# Substitutions in a minibinder against a ClbS/DfsB family protein

The target is a ClbS/DfsB family four-helix bundle protein from Chloroflexota.

Target sequence: MPKIQKDIFLARLMRERDKFELLLNRVGYTRRMTLKGVSGKWSIKDMLAHILAYELYIADRMNEILHGETYAPCRTQNALDAFLDEFGYPDFGSPLLDDDGPNEWVTEKYKNVPLEDVVAQELQAFASIIASFEKMSEEVLNQHNFFDRVANNTYRHYREHSSDIRRWLRSNTAYNRW

Starting binder sequence: MKLKELLNLEGVSMLQDGNSIMVLLEPENLKELIEEMKKAGAESIEAVITDDGRAIADAIFTDENVQKFIDEIEQ

This is the structural model for those sequences.
């Protein structure tokens, strides 16, 4: 089984995060981040809410390992309901859920949350992931496949959304007559 | 020094993620690594010095060139 080194993974995560934050700074402030249609019907705020939800999910899964708790994906509706009540997001790891339902749930949950609050919560969720990652040994990180799991719930999402944001910025700059 | 020799130096680590190859190494070898990665077909290379005084080179390749890069260093 290939082992990944903690130091180089953290360096990649922080580099990818820095790139994403610089890109968001180019979008400027509030009024451009709520404009729909950056990716399909989503605004940048909708993207951030989506990112936030998955970051909360992985942060909580890491915290469980740090405290000796056991996570198992929900396999009944009663378990899903209890999970949602406890954590405030659906169990994204449950085989009972597809991708479309949870994405719609996230959009609905954050639809009336101010942009500033989404940003603040997302920053805190990312910081929690970093704090937990730094507390885990390289052995524990490899044992639980957290390198891949963190990448999937953080910077791979940043990359995907960054492509749409850059395309949107080029289009708006070229036709910025509004 | 050849690319393979640079990557085998003590304290050097490499992480591939898709078309990105990131290398962590001592700063004195950074310039030569960047030159060798360009020769190997890197489309772009970004470099930074970490807080602990090491260096990162983060290179992006085409699909074809990343596979050639991996094949070369594994031989």
């Amino acid at each position: 089984m290939p082992k990944i080194q903690k130091d180089i993974f953290l360096a990649r995560l922080m580099r990818e995060r820095d790139k994403f934050e610089l890109l968001l700074n180019r979008v400027g402030y509030t009024r451009r981040m709520t404009l729909k249609g950056v990716s399909g019907k989503w605004s940048i705020k909708d993207m951030l809410a989506h990112i936030l939800a998955y970051e909360l999910y992985i942060a909580d899964r890491m915290n469980e390992i740090l405290h000796g708790e056991t996570y198992a994906p929900c396999r009944t509706q009663n378990a899903l309901d209890a999970f949602l009540d406890e954590f405030g997001y659906p169990d994204f790891g449950s085989p009972l859920l597809d991708d479309d339902g949870p994405n719609e749930w996230v959009t609905e949950k954050y639809k009336n949350v101010p942009l500033e609050d989404v940003v603040a919560q997302e920053l805190q969720a990312f910081a929690s992931i970093i704090a937990s990652f730094e507390k885990m040994s390289e052995e524990v990180l490899n044992q639980h496949n957290f390198f891949d799991r963190v990448a999937n719930n953080t910077y791979r999402h940043y990359r995907e959304h960054s492509s749409d944001i850059r395309r949107w910025l080029r289009s708006n700059t070229a036709y910025n007559r509004w | 020094m050849k690319l393979k020799e640079l990557l085998n130096l003590e304290g050097v680590s490499m992480l591939q993620d898709g078309n990105s190859i990131m290398v962590l190494l001592e700063p004195e070898n950074l310039k030569e690594l960047i030159e060798e990665m360009k020769k190997a077909g890197a489309e772009s290379i970004e470099a930074v010095i970490t807080d602990d005084g090491r260096a990162i080179a983060d290179a992006i390749f085409t699909d074809e060139n990343v596979q050639k890069f991996i094949d070369e260093i594994e031989q």

All structures and binding outcomes here come from computation, not from measurement.

Variant 1. The binder's Leu15, on its first strand, packs against the target's Ile4, Ile8, Phe9 and Arg12, and makes a backbone hydrogen bond to Arg12. What is the expected effect of valine in place of Leu15? Prediction: probably diminished binding. No reliable bound structure emerges. The shorter valine may give up reach while offering nothing in return.

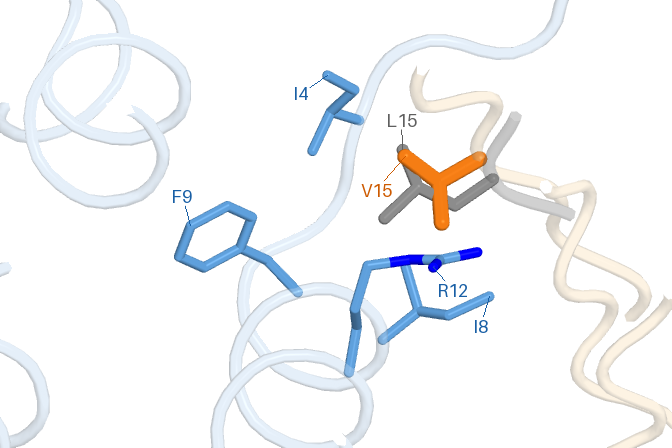
Valine (orange) in place of the binder's Leu15 (gray), with target residues Ile4, Ile8, Phe9 and Arg12 in blue. In every panel, a dashed line is a polar contact in that particular model; the discussion ignores those that don't recur across predictions.

Variant 2. The binder's Met14 only grazes the target's Ile8. True or false: lysine in place of Met14 would outperform the parent sequence? Prediction: true. Lysine also just brushes Ile8, so its own contacts do not explain the gain. Elsewhere, the binder's Asp58 switches its salt bridge from target Lys19 to Arg15. Lys14 joins the parent sequence.

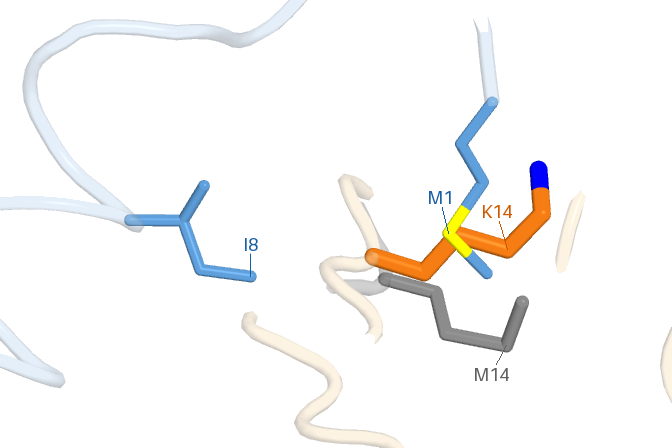
Lysine in place of Met14, with target Met1 and Ile8.

Variant 3. Glu46, on the binder's third strand, rests against the target's Arg15 and forms salt bridges with Arg15 and Lys19. Does histidine in place of Glu46 bind more tightly than the parent sequence? Prediction: no, less tightly. Histidine still touches Arg15, but the salt bridges vanish, the likely cost of removing the negative charge. The binder's Asp52 also ends up near the like-charged target Asp7.

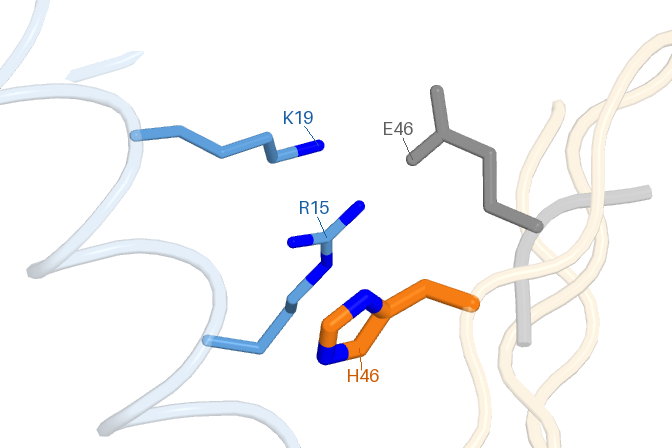
Histidine in place of Glu46, with target Arg15 and Lys19.

Variant 4. The binder's Leu15 lies against target Ile4, Ile8, Phe9 and Arg12. What is the verdict on isoleucine in place of Leu15: tighter, looser or the same? Prediction: about the same. Isoleucine loses Ile4 but keeps the other contacts, including the backbone hydrogen bond to Arg12, which apparently suffices. Leu15 stays.

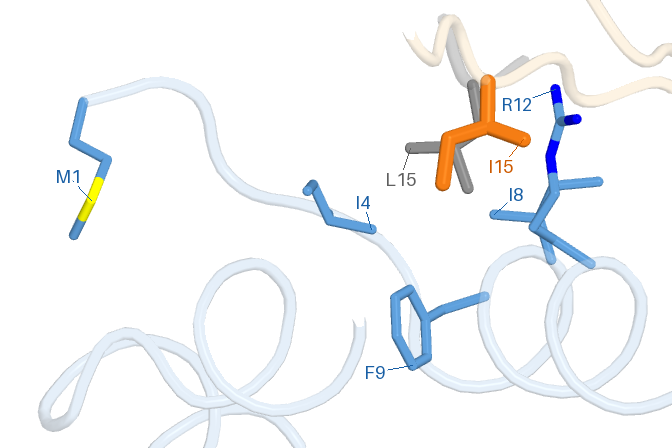
Isoleucine in place of Leu15, with target Met1, Ile4, Ile8, Phe9 and Arg12.

Variant 5. Ser20, on the binder's second strand, hydrogen-bonds to the target's Arg12. How is valine in place of Ser20 expected to affect binding? Prediction: probably much weaker binding. The model finds no convincing complex. Valine is bulkier and has no hydroxyl, so it likely cannot partner the arginine as serine does.

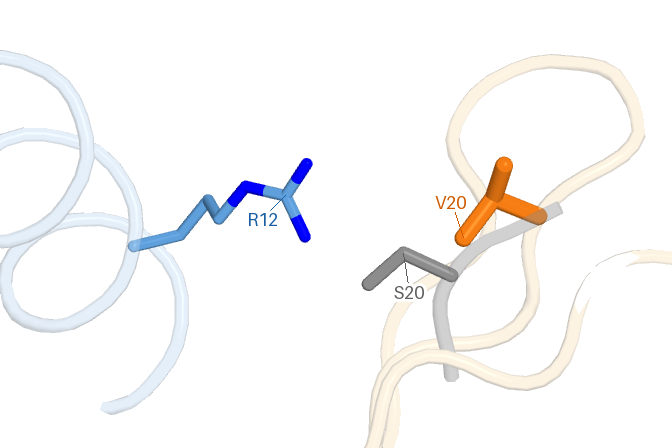
Valine in place of Ser20, with target Arg12.

Variant 6. The binder's Glu46 pairs with the target's Arg15 and Lys19. True or false: lysine in place of Glu46 would beat the parent sequence? Prediction: false, it would fall far behind. No dependable binding mode appears. Histidine removed the attraction, and lysine presumably adds repulsion, which would account for the larger drop.

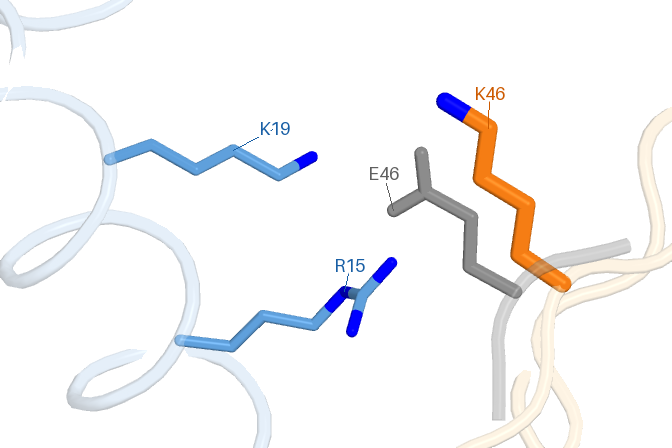
Lysine in place of Glu46, with target Arg15 and Lys19.

Variant 7. Asp17, on the binder's first strand, touches target Arg12, Tyr155 and Arg159, hydrogen-bonds to Tyr155, and forms salt bridges with Arg156 and Arg159. Does glutamate in place of Asp17 tighten binding? Prediction: yes. Glutamate gives up the Arg159 salt bridge but keeps the rest and now also packs against Arg156, while the binder's Asp58 regains target Lys19. The longer acid may fit better among these arginines. Glu17 is carried forward.

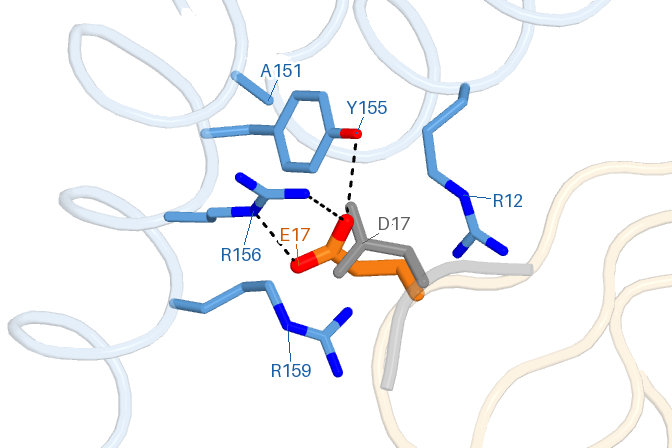
Glutamate in place of Asp17, with target Arg12, Ala151, Tyr155, Arg156 and Arg159.

Variant 8. The binder's Glu17 sits among target Arg12, Tyr155, Arg156 and Arg159, while its Met22, on the second strand, packs against Ile8, Ala11, Arg12 and Arg15. With phenylalanine in place of Glu17 and glutamate in place of Met22, is binding tighter, looser or the same? Prediction: far looser. The complex cannot be modelled with confidence. One substitution removes a salt bridge and the other puts a charge on a partly nonpolar patch, so either or both could be responsible.

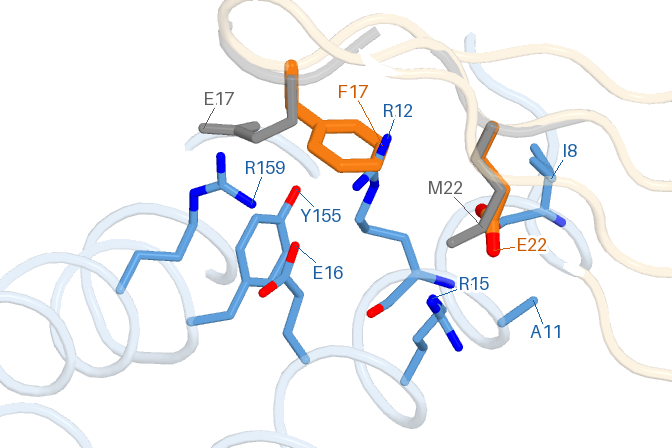
Phenylalanine in place of Glu17 and glutamate in place of Met22, overlaid on the parent's pose, with target Ile8, Ala11, Arg12, Arg15, Glu16, Tyr155 and Arg159.

Variant 9. The binder's Glu17 has a salt bridge to target Arg156 and a hydrogen bond to Tyr155. What outcome is expected from lysine in place of Glu17? Prediction: probably greatly diminished binding. There is no trustworthy bound structure, plausibly because the target's surrounding arginines repel a positive charge.

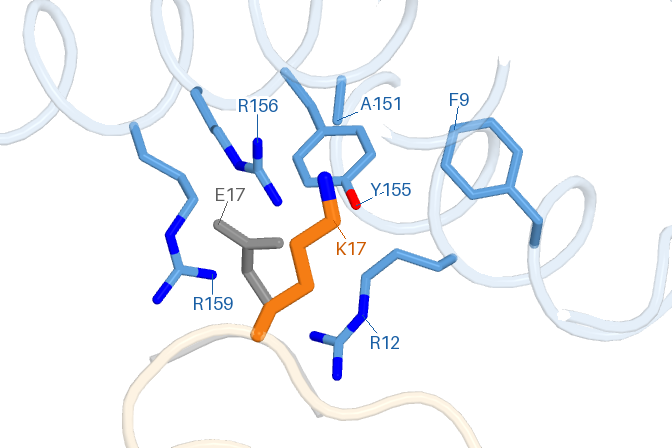
Lysine in place of Glu17, overlaid on the parent's pose, with target Phe9, Arg12, Tyr155, Arg156 and Arg159.

Variant 10. Ser13, on the binder's first strand, hydrogen-bonds to target Gln5 and touches Ile8. True or false: phenylalanine in place of Ser13 would outperform the parent sequence? Prediction: false, the two would roughly tie. The ring packs against Gln5 and Ile8, perhaps offsetting the lost hydrogen bond. Ser13 stays.

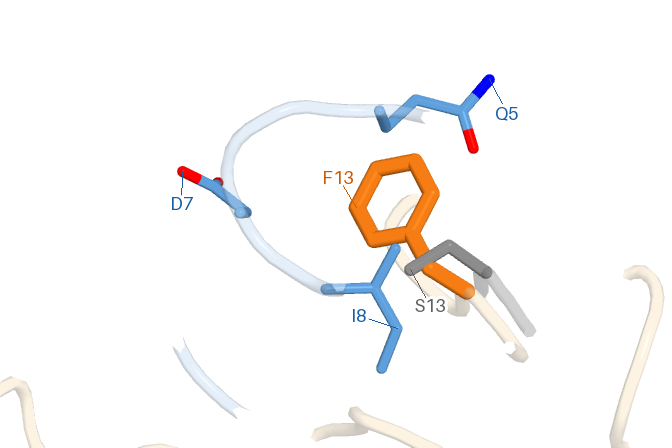
Phenylalanine in place of Ser13, with target Gln5, Asp7 and Ile8.

Variant 11. The binder's Glu17 contacts target Arg12, Tyr155, Arg156 and Arg159. Does arginine in place of Glu17 bind more tightly than the parent sequence? Prediction: no, far less tightly. No credible complex results. Arginine offers more hydrogen bonding than lysine but carries the same charge, which is probably what this site rejects.

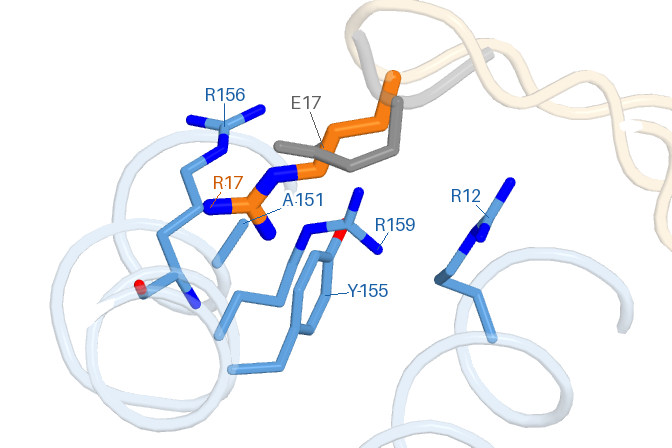
Arginine in place of Glu17, overlaid on the parent's pose, with target Arg12, Tyr155, Arg156 and Arg159.

Variant 12. The binder's Met22 covers target Ile8 and Ala11, alongside Arg12 and Arg15. What is the verdict on arginine in place of Met22: tighter, looser or the same? Prediction: much looser. The model cannot settle on a placement for the binder. A large positive side chain likely suits neither the nonpolar surface nor the flanking arginines.

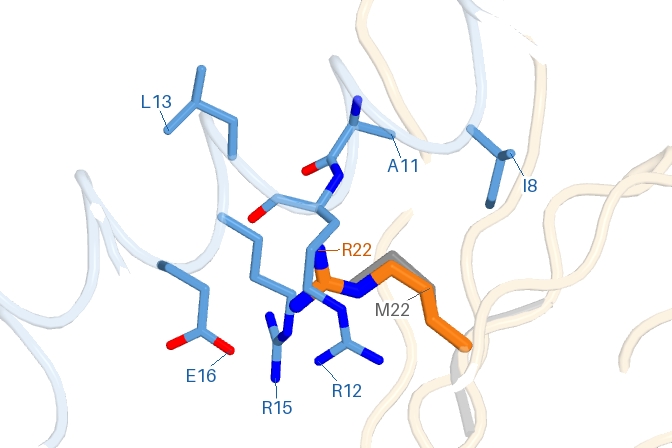
Arginine in place of Met22, overlaid on the parent's pose, with target Ile8, Ala11, Arg12, Arg15 and Glu16.

Variant 13. The binder's Met22 still packs against target Ile8, Ala11, Arg12 and Arg15. What is the expected effect of leucine in place of Met22? Prediction: probably improved binding. Leucine touches Ile8, Ala11 and Arg12 but not Arg15, and the binder's Glu17 gains a backbone hydrogen bond to target Arg159. A nonpolar side chain less flexible than methionine may seat the strand better. Leu22 enters the parent sequence.

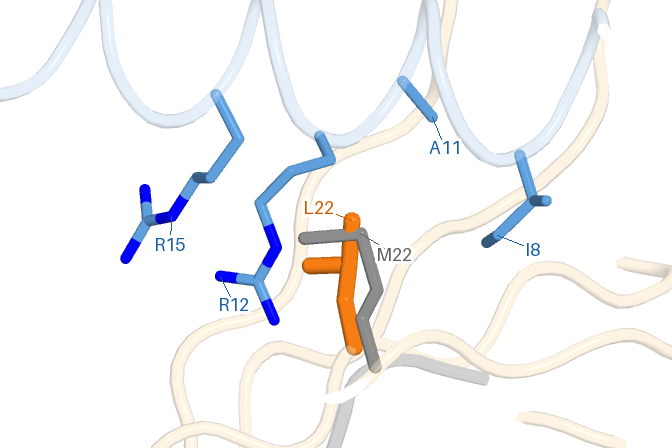
Leucine in place of Met22, with target Ile8, Ala11, Arg12 and Arg15.

Variant 14. The binder's Lys14 skims target Ile8, while its Leu15 packs against Ile8, Phe9 and Arg12, with a backbone hydrogen bond to Arg12. True or false: tryptophan in place of Lys14 together with aspartate in place of Leu15 would outperform the parent sequence? Prediction: true. Tryptophan hardly touches Ile8. Aspartate loses Phe9 and the backbone bond, but packs against Ile8 and Arg12 and forms a salt bridge with Arg12. The binder's Glu17 loses its hydrogen bond to target Tyr155. The new charge pair may repay the lost contacts, though neither substitution is tested alone. Both are kept.

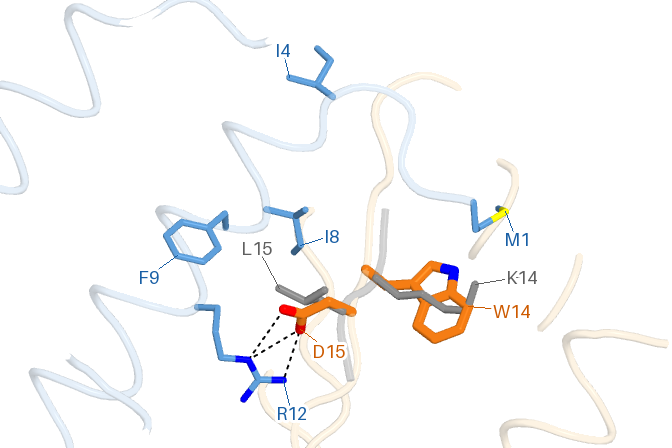
Tryptophan in place of Lys14 and aspartate in place of Leu15, with target Met1, Ile4, Ile8, Phe9 and Arg12.

Variant 15. The binder's Ser20 holds target Arg12 through side-chain and backbone hydrogen bonds. Does tyrosine in place of Ser20 bind more tightly than the parent sequence? Prediction: no, much less tightly. Tyrosine abandons Arg12 and leans on Arg159, and the contacts of the binder's Asp15 and Glu17 rearrange. Its hydroxyl probably sits too far out to stand in for serine's.

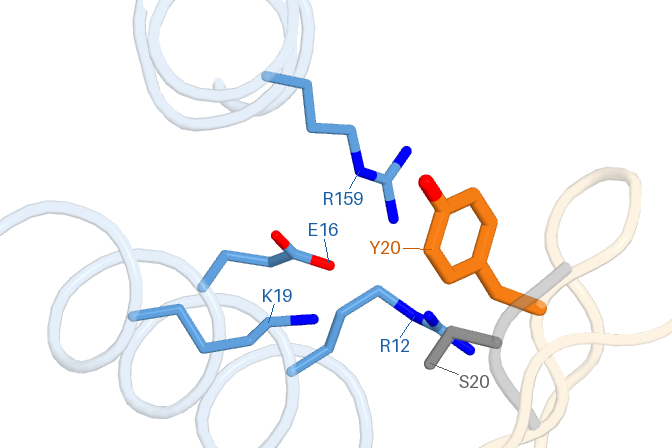
Tyrosine in place of Ser20, with target Arg12, Glu16, Lys19 and Arg159.

Variant 16. The binder's Trp14 makes only glancing contact with target Ile8. With isoleucine in place of Trp14, is binding tighter, looser or the same? Prediction: about the same. Isoleucine is equally peripheral, and the binder's Asp15 trades packing on target Arg12 for a backbone hydrogen bond to it. The aromatic ring seems dispensable, but with no predicted gain, Trp14 stays.

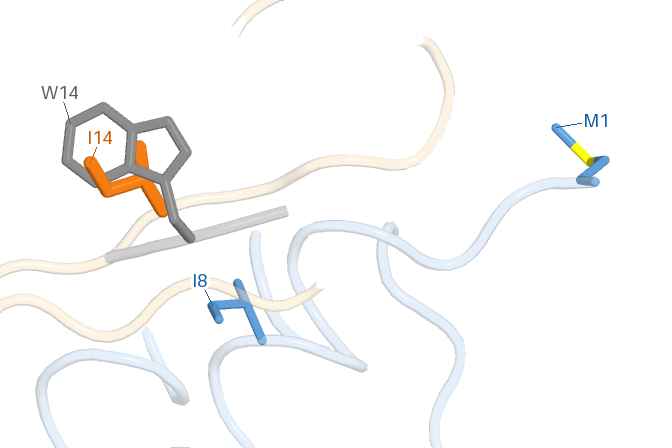
Isoleucine in place of Trp14, with target Met1 and Ile8.

The best design overall is variant 14, which carries Trp14, Asp15, Glu17 and Leu22. Its interface is modelled with confidence, and it is predicted to bind far better than the starting sequence.

Final binder sequence: MKLKELLNLEGVSWDQEGNSILVLLEPENLKELIEEMKKAGAESIEAVITDDGRAIADAIFTDENVQKFIDEIEQ

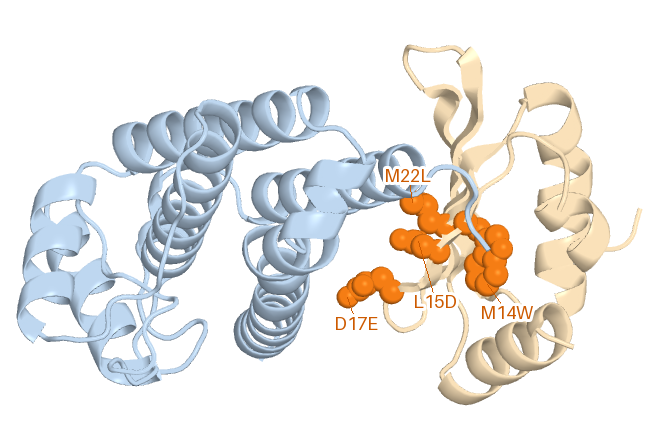
The final complex, with the target in pale blue, the binder in pale orange and the side chains that differ from the start as orange spheres.

Against this largely helical, arginine-rich site, the predictions favor acidic side chains around a small nonpolar patch. Binder position 17 does best with glutamate, facing target Tyr155, Arg156 and Arg159, and Glu46 is worth keeping for its pairing with target Arg15. The binder's Asp58 bridges to target Arg15 and Lys19, and its Arg54 to target Asp7, though neither was varied.

At binder position 22, the predictions favor leucine over target Ala11, with the binder's Leu24 and Ile56 adding packing on target Ile8 and Ala11. Target Arg12 is best met by a small serine at position 20 and by leucine, isoleucine or, at least alongside Trp14, aspartate at position 15. Positions 13 and 14 appear more forgiving.

The predictions argue against positive charge at binder positions 17, 22 and 46, histidine at 46, valine at 15, and bulkier replacements for Ser20.